# Editing a nanobody against a bacterial pseudouridine synthase

A lysine, charged at its tip but oily along its stem, sat among isoleucines and leucines at the modelled binding site of the target, a bacterial pseudouridine synthase.

Target sequence: MNPDNQKRYDIIYEDEHIFIINKPSGILVVPTPKGETNTLTDLLNQELDRRGALANAYPCHRIDRETSGLIIYAKGKSIQDAMMEQFKKHLVKKTYIAFVHGAVRKNSDTLQGNVYNKKKRKREFMITKFKVLERRKDFTIVEVKPVTGRTNQIRIHFKGLGHPLVGESVYAFRKDFKLRFKRVALHAKALEFNHPVTGKRMNFNLPLPDDMVNFIQK

Starting nanobody: QVQLVESGGGLVQPGGSLRLSCAASGFPHFLFRVNYMGWFRQAPGQGLEAVAAINLSENPIYYADSVKGRFTISRDNSKNTLYLQMNSLRAEDTAVYYCAASRSTNLRDLYDADYWGQGTLVTVSS

In silico complex, binder last:
């Protein structure tokens, strides 16, 4: 059998205990309540089954369907639990690149507070740090470091700042922004954490995907 | 667009050391596009040889057998700069050294780099 003519992800790193995956935009990590199949988790477990592996892959965190980039999978529940402890203790450092509409005034800031999440109908505490990398005519390129990991946190915080992400369809309060992108311009670019078994500090960094690169070249 | 400029070459005695640098410029989003960087060399009358390579995560991924233990590749992503520390230099290390960069996250052949510098000469001679 051809190993993967329809492959939807890249394995960046793999050892006995973890996968580091480059997720493309447009694929779910896990199903929503609608019960979708062929999520990233499904695809990784199909691969492990094909290999005859004894452990399943479990996501250690999630990124949105339309978000691209780095994601950690554990090979087994005990490894997943060890990784979840690191997330709870804020030992996992995540760096995203986002394109946001307009010119962000401050060069850096920390966005925080209890923010209403319309999808969950409850208030959630969220902390997001950012730094402006470049201001372009109609958008700003920002480096974003979420401290908490709430659903759609980056998108919610930048809407509240008055600078929704380019390509945003859910968290936009105005429709007069001129720039168009076929998805949310958000990429999980870098990831730092401790290996769940050896304790070694791990560091991963990816380039932007082609669609985001092409967007800033014009 | 992307310009790679090597520096730090020169004349050195056997057993000596040199540190090469390669600065990336001419495109402000270099690290959004580039994953692997590497050093290559070409001695007079010889083909191009891969010396060392390092990925965007700043992890070395390759050293030629002829340089293991003597050369160390590194990169500083905050400065868009690649380095090669060359210790215990030998006459056979005499070559033009080239900096290269690749967009690929799964490079199968180090010689298929997308961007190349102009080279810097290293001469190891008594």

All structures and binding outcomes were computed, and none was measured. Numbering runs sequentially along each chain and follows no antibody scheme.

That lysine, target Lys189, joined Ile97, Leu133, Ile141, Leu208 and Ile216 around binder Phe32 in CDR1, the first of the nanobody's three binding loops. CDR2 lay against the target strand ending at Leu206, and CDR3 reached the loop residue Pro207. The starting design served as the first running best.

## Round 1: Ser57→Leu and Asn59→Asp

Once Ser57→Leu and Asn59→Asp were made in CDR2, the binder was predicted to grip far more loosely than the running best. Ser57 had rested against target Phe204 and hydrogen-bonded to the Asn205 backbone, while Asn59 only grazed Asn203. The variant could not be placed reliably. Leucine cannot form a side-chain hydrogen bond, but either edit could have caused the loss.

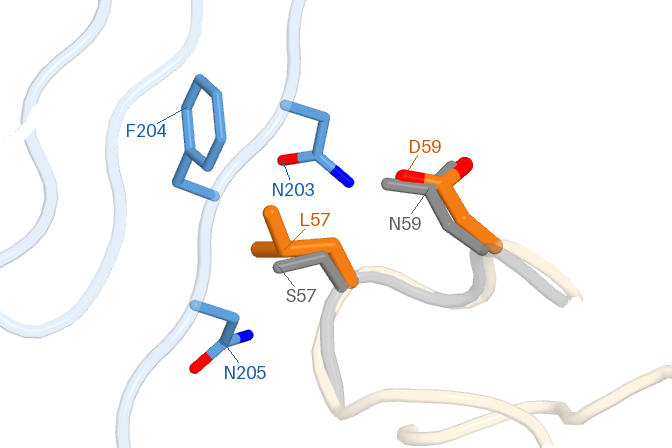
Ser57→Leu and Asn59→Asp are laid onto the earlier pose, with old side chains gray, new ones orange, and target Asn203, Phe204 and Asn205 blue. Throughout, dashed lines are the polar contacts of just the one model drawn; some don't hold up in repeat predictions, and the text doesn't count them.

## Round 2: Arg33→Leu

The predicted change in binding for Arg33→Leu was a decrease. This CDR1 arginine had lain against Val213 and Gln217 on a target helix, and with leucine the binder's position became uncertain. The shorter, nonpolar side chain may have been unable to span both residues. The starting design stayed ahead.

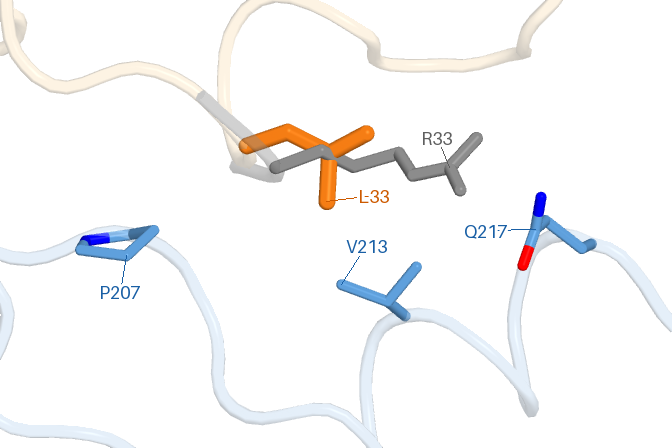
Arg33→Leu is shown with target Pro207, Val213 and Gln217.

## Round 3: Pro28→Arg and Arg33→Leu

In the presence of Pro28→Arg and Arg33→Leu, modelled binding appeared enhanced, and both CDR1 edits were carried forward. Pro28 had made no lasting contact, whereas Arg28 leaned on target Glu134 and formed a salt bridge with it, despite the like charge of target Arg136 nearby. Leu33 touched Val213. Since Arg33→Leu alone had hurt, the gain pointed to Arg28, probably through its charge pairing.

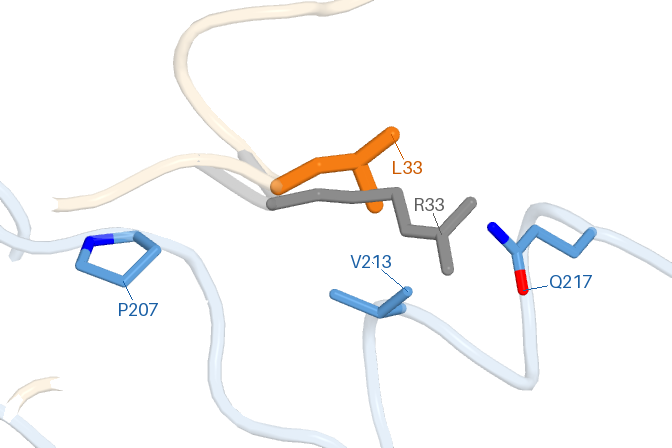
The Arg33→Leu edit of this pair appears beside target Pro207, Val213 and Gln217.

## Round 4: Leu33→Ile

Computationally, the binder carrying Leu33→Ile bound comparably to the running best. Both isomers met target Val213, suggesting that this nonpolar contact was insensitive to where the side chain branched. Leu33 was retained.

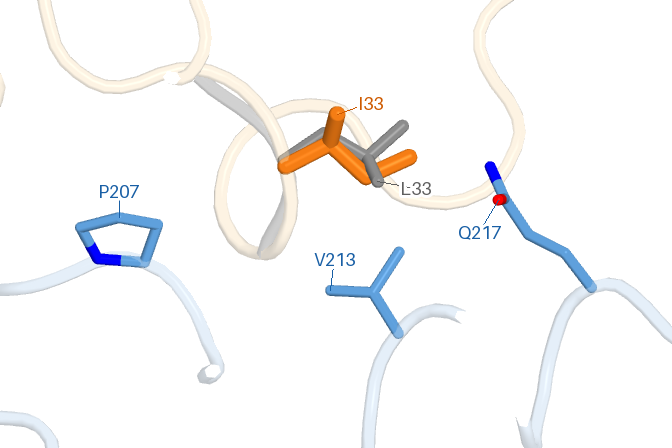
Leu33→Ile is drawn near target Pro207, Val213 and Gln217.

## Round 5: Leu56→Val

Leu56→Val was, by prediction, a severe impairment and was not kept. In CDR2, Leu56 had covered target Asn205, Leu206 and Pro207, and the valine variant found no dependable placement. Valine is also nonpolar but is a carbon shorter and branches nearer the backbone, so reach or shape probably mattered.

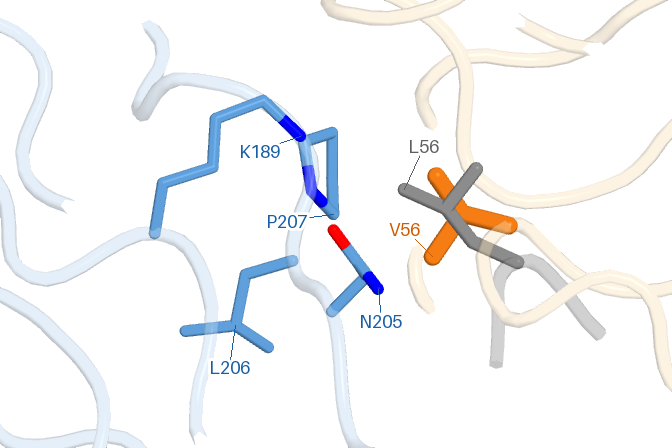
Leu56→Val is shown with target Lys189, Asn205, Leu206 and Pro207.

## Round 6: Phe32→Leu

With Phe32→Leu in place, the binder was expected to hold the target much more loosely than the running best. The ring had nestled among target Ile97, Ile141, Lys189, Leu208 and Ile216, while the residue's backbone hydrogen-bonded to that of Leu208. Leucine gave no trustworthy complex, perhaps because it could not fill the space of a broad, flat ring. Phe32 stayed.

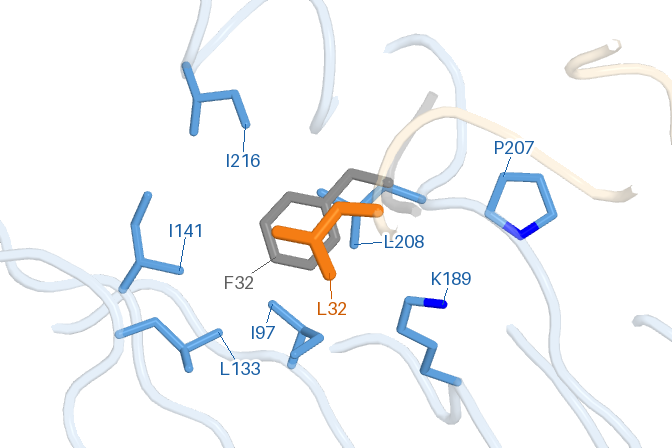
Phe32→Leu appears among target Ile97, Leu133, Ile141, Lys189, Leu208 and Ile216.

## Round 7: Ser57→His

For Ser57→His, the computed change in binding was a large decrease, and serine was kept. It had touched target Phe204 and bonded to the Asn205 backbone, whereas the variant had no settled pose. Histidine can also form hydrogen bonds, so polarity alone seemed insufficient. A need for a small residue would fit both this result and the earlier leucine variant.

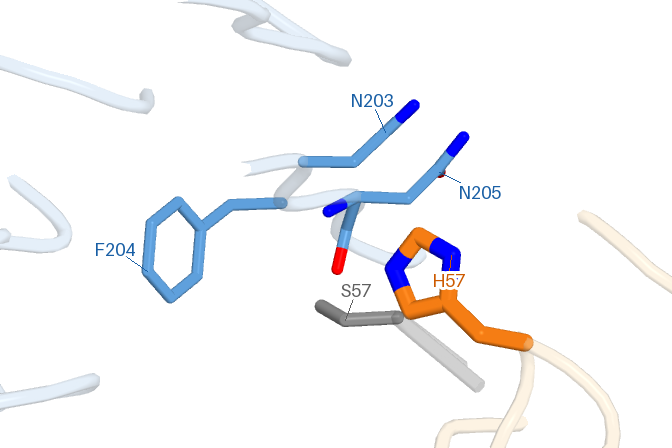
Ser57→His is drawn beside target Asn203, Phe204 and Asn205.

## Round 8: Phe32→Val

With Phe32→Val present, predicted binding appeared greatly diminished, and the edit was dropped. No reliable arrangement replaced the ring's contacts with target Lys189 and its nonpolar neighbors. Valine is smaller still than leucine, which supported the idea of an underfilled pocket.

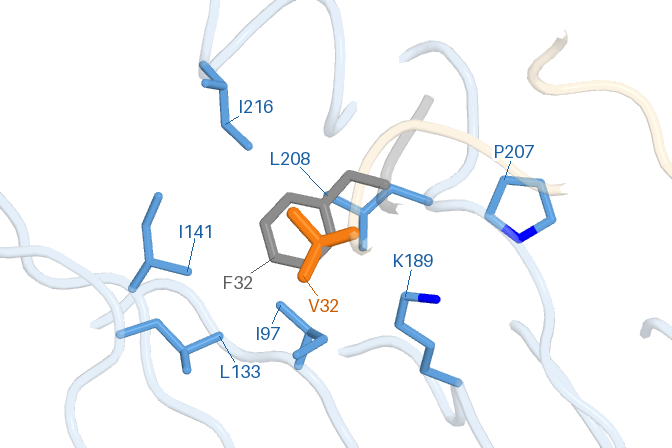
Phe32→Val is shown among target Ile97, Leu133, Ile141, Lys189, Leu208 and Ile216.

## Round 9: Leu56→Trp and Thr105→Phe

In the computation, the binder carrying Leu56→Trp and Thr105→Phe compared very unfavorably with the running best. Leu56 had lain along target Asn205 to Pro207, while Thr105 in CDR3 only brushed Asp10 and Pro207. The variant's placement was unresolved. Either aromatic ring might have crowded the interface, and neither was carried forward.

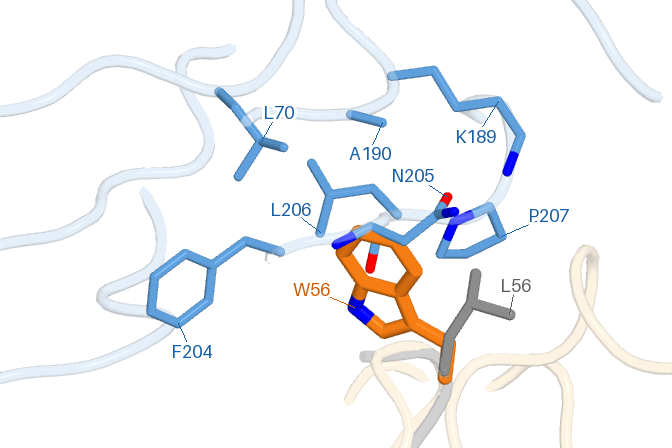
Leu56→Trp is laid onto the earlier pose, near target Lys189, Phe204, Asn205, Leu206 and Pro207.

## Round 10: Thr105→Val

Thr105→Val was a predicted improvement and joined the running best. Where threonine had skimmed target Asp10 and Pro207, valine settled against Asp10, and binder Asn106 gained packing and a hydrogen bond with the same aspartate. Replacing a hydroxyl with a methyl changes size very little, and here it may have seated CDR3 more closely.

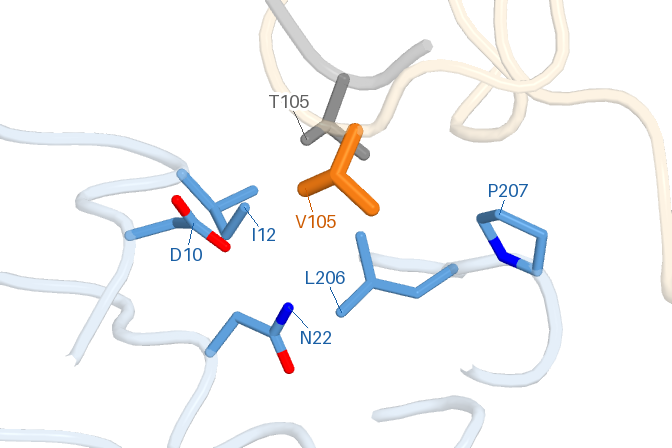
Thr105→Val appears with target Asp10, Ile12, Asn22, Leu206 and Pro207.

## Round 11: Pro60→Trp

Once Pro60→Trp was made, the binder was predicted to grip more tightly than the running best, and the edit was kept. Neither residue at this CDR2 position touched the target steadily, so direct contact did not explain the gain.

Elsewhere, binder Phe27 met target Gln217, Arg28 regained packing against Glu134 and moved clear of Arg136, and Asn59 hydrogen-bonded to the Asn203 backbone. Binder Leu56 lost contact with Pro207, and Asn106 lost its bond to Asp10. Removing proline's backbone constraint may have let the loops readjust.

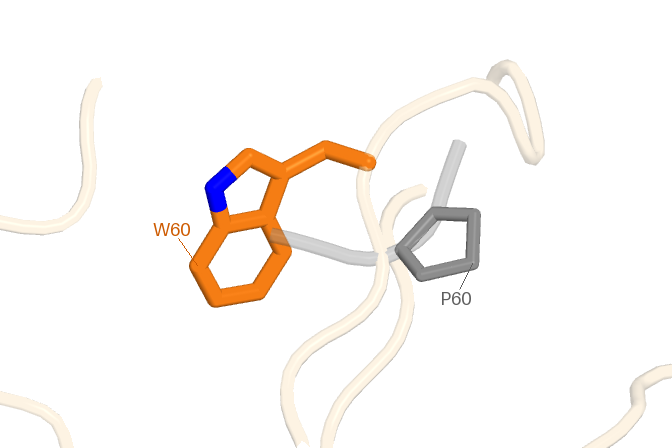
Pro60→Trp is shown with no target residue near enough to draw.

## Round 12: Phe32→Val

The predicted effect of Phe32→Val on the updated running best was again a large decrease in binding, so phenylalanine remained. Valine touched target Val213 and Gln217 instead of the pocket, and the backbone bond to Leu208 was gone. Binder Phe27 also lost Gln217, and Arg28 lost Glu134, suggesting that the ring helped position the rest of CDR1.

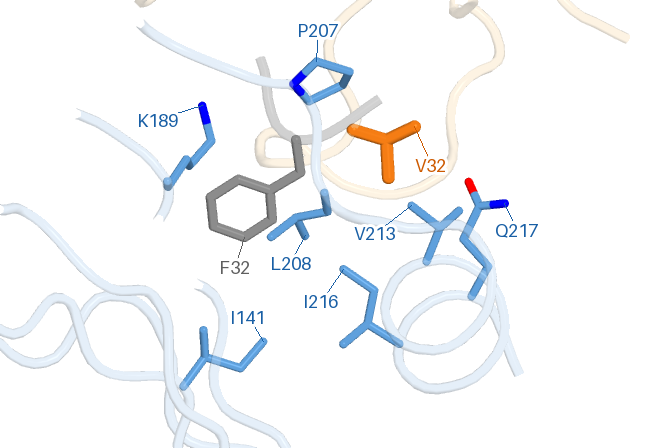
Phe32→Val is drawn with target Ile141, Lys189, Leu208, Val213, Ile216 and Gln217.

## Round 13: Leu31→Arg and Leu56→Val

In the presence of Leu31→Arg and Leu56→Val, modelled binding appeared sharply diminished, and both were discarded. The backbone of Leu31 in CDR1 had hydrogen-bonded to target Lys189, and Leu56 had covered Asn205 and Leu206. No convincing pose emerged. Arginine might repel the lysine, but Leu56→Val had been very damaging alone, so the role of Arg31 remained unknown.

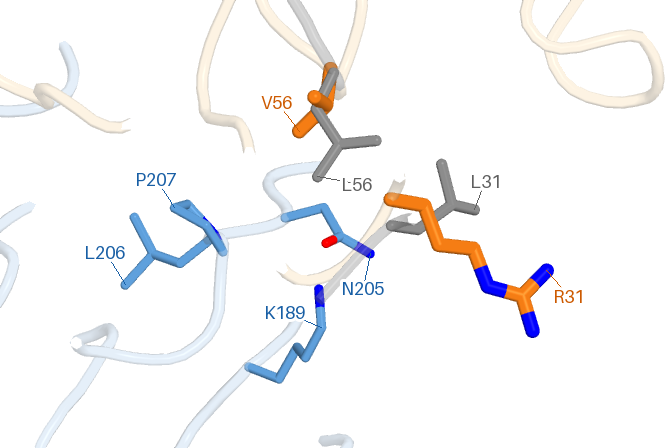
Leu56→Val and Leu31→Arg appear near target Lys189, Asn205, Leu206 and Pro207.

## Round 14: Arg28→Ser and Val105→Trp

Computationally, the binder carrying Arg28→Ser and Val105→Trp bound far less favorably than the running best, which stood unchanged. Ser28 scarcely reached target Glu134 and could form no salt bridge. Trp105 made no steady contact where valine had met Asp10 and Leu206, and binder Asn106 lost a hydrogen bond to the target's Ile11 backbone. Losses in either loop could have been responsible.

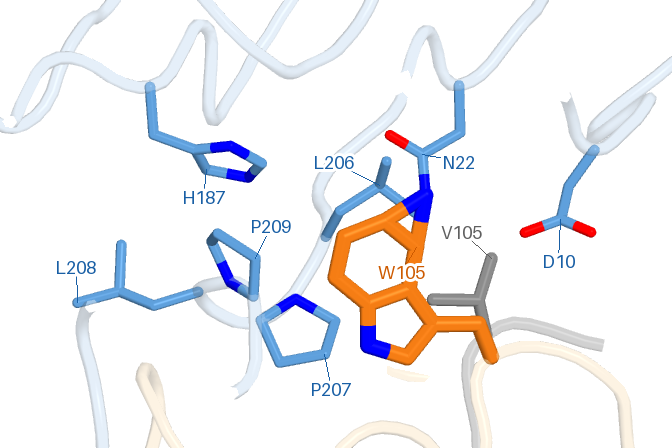
Val105→Trp is shown with target Asp10, Asn22, His187, Leu206 and Pro207.

## Round 15: Phe32→His and Leu33→Met

Phe32→His with Leu33→Met amounted to a large predicted impairment, and neither was kept. His32 retained contact with target Lys189 and the backbone bond to Leu208 but lost the packing against the isoleucines and leucines. Met33 rested on Val213, which Leu33 by then only grazed. Binder His29 gained contact with Leu133, while Leu31 lost its bond to Lys189. The smaller, polar ring was the likelier cause, although the edits were not separated.

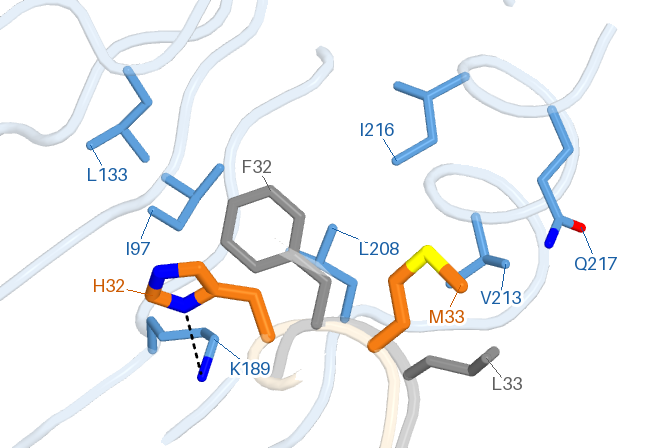
Phe32→His and Leu33→Met appear with target Ile97, Leu133, Lys189, Leu208, Val213 and Ile216.

## The design with Pro28→Arg, Arg33→Leu, Pro60→Trp and Thr105→Val

The best design overall came from round 11 and was predicted to bind far better than the start.

Final sequence: QVQLVESGGGLVQPGGSLRLSCAASGFRHFLFLVNYMGWFRQAPGQGLEAVAAINLSENWIYYADSVKGRFTISRDNSKNTLYLQMNSLRAEDTAVYYCAASRSVNLRDLYDADYWGQGTLVTVSS

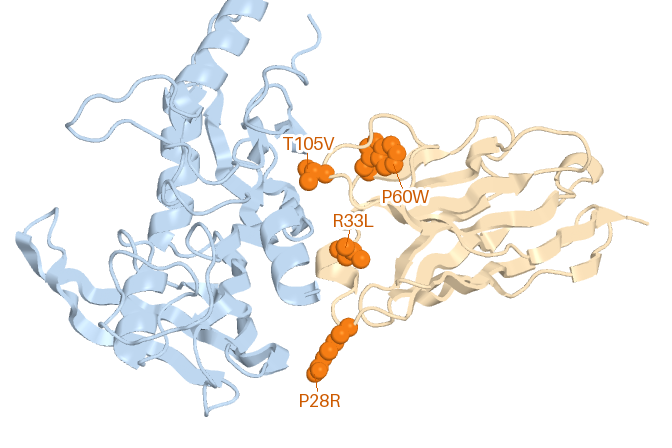
The whole final complex shows the target in pale blue and the binder in pale orange, with side chains that differ from the start as orange spheres.

## What this target wants from a binder

The predictions favored an interface carried by binder Phe32, Leu56 and Ser57: a large nonpolar ring in the pocket beside target Lys189, a leucine across Asn205 and Leu206, and a small hydrogen-bonding residue against that strand's backbone. Around this core, they favored a positive Arg28 opposite target Glu134 and a compact, nonpolar Val105 near Asp10 and Leu206. Tryptophan was preferred to proline at binder position 60, apparently indirectly, while position 33 accepted leucine and isoleucine about equally.

The predictions argued against smaller side chains at binder position 32, valine at 56 and histidine at 57. Large aromatics at 56 or 105, serine at 28 and arginine at 31 appeared only in unfavorable pairs, so the case for avoiding them was less certain.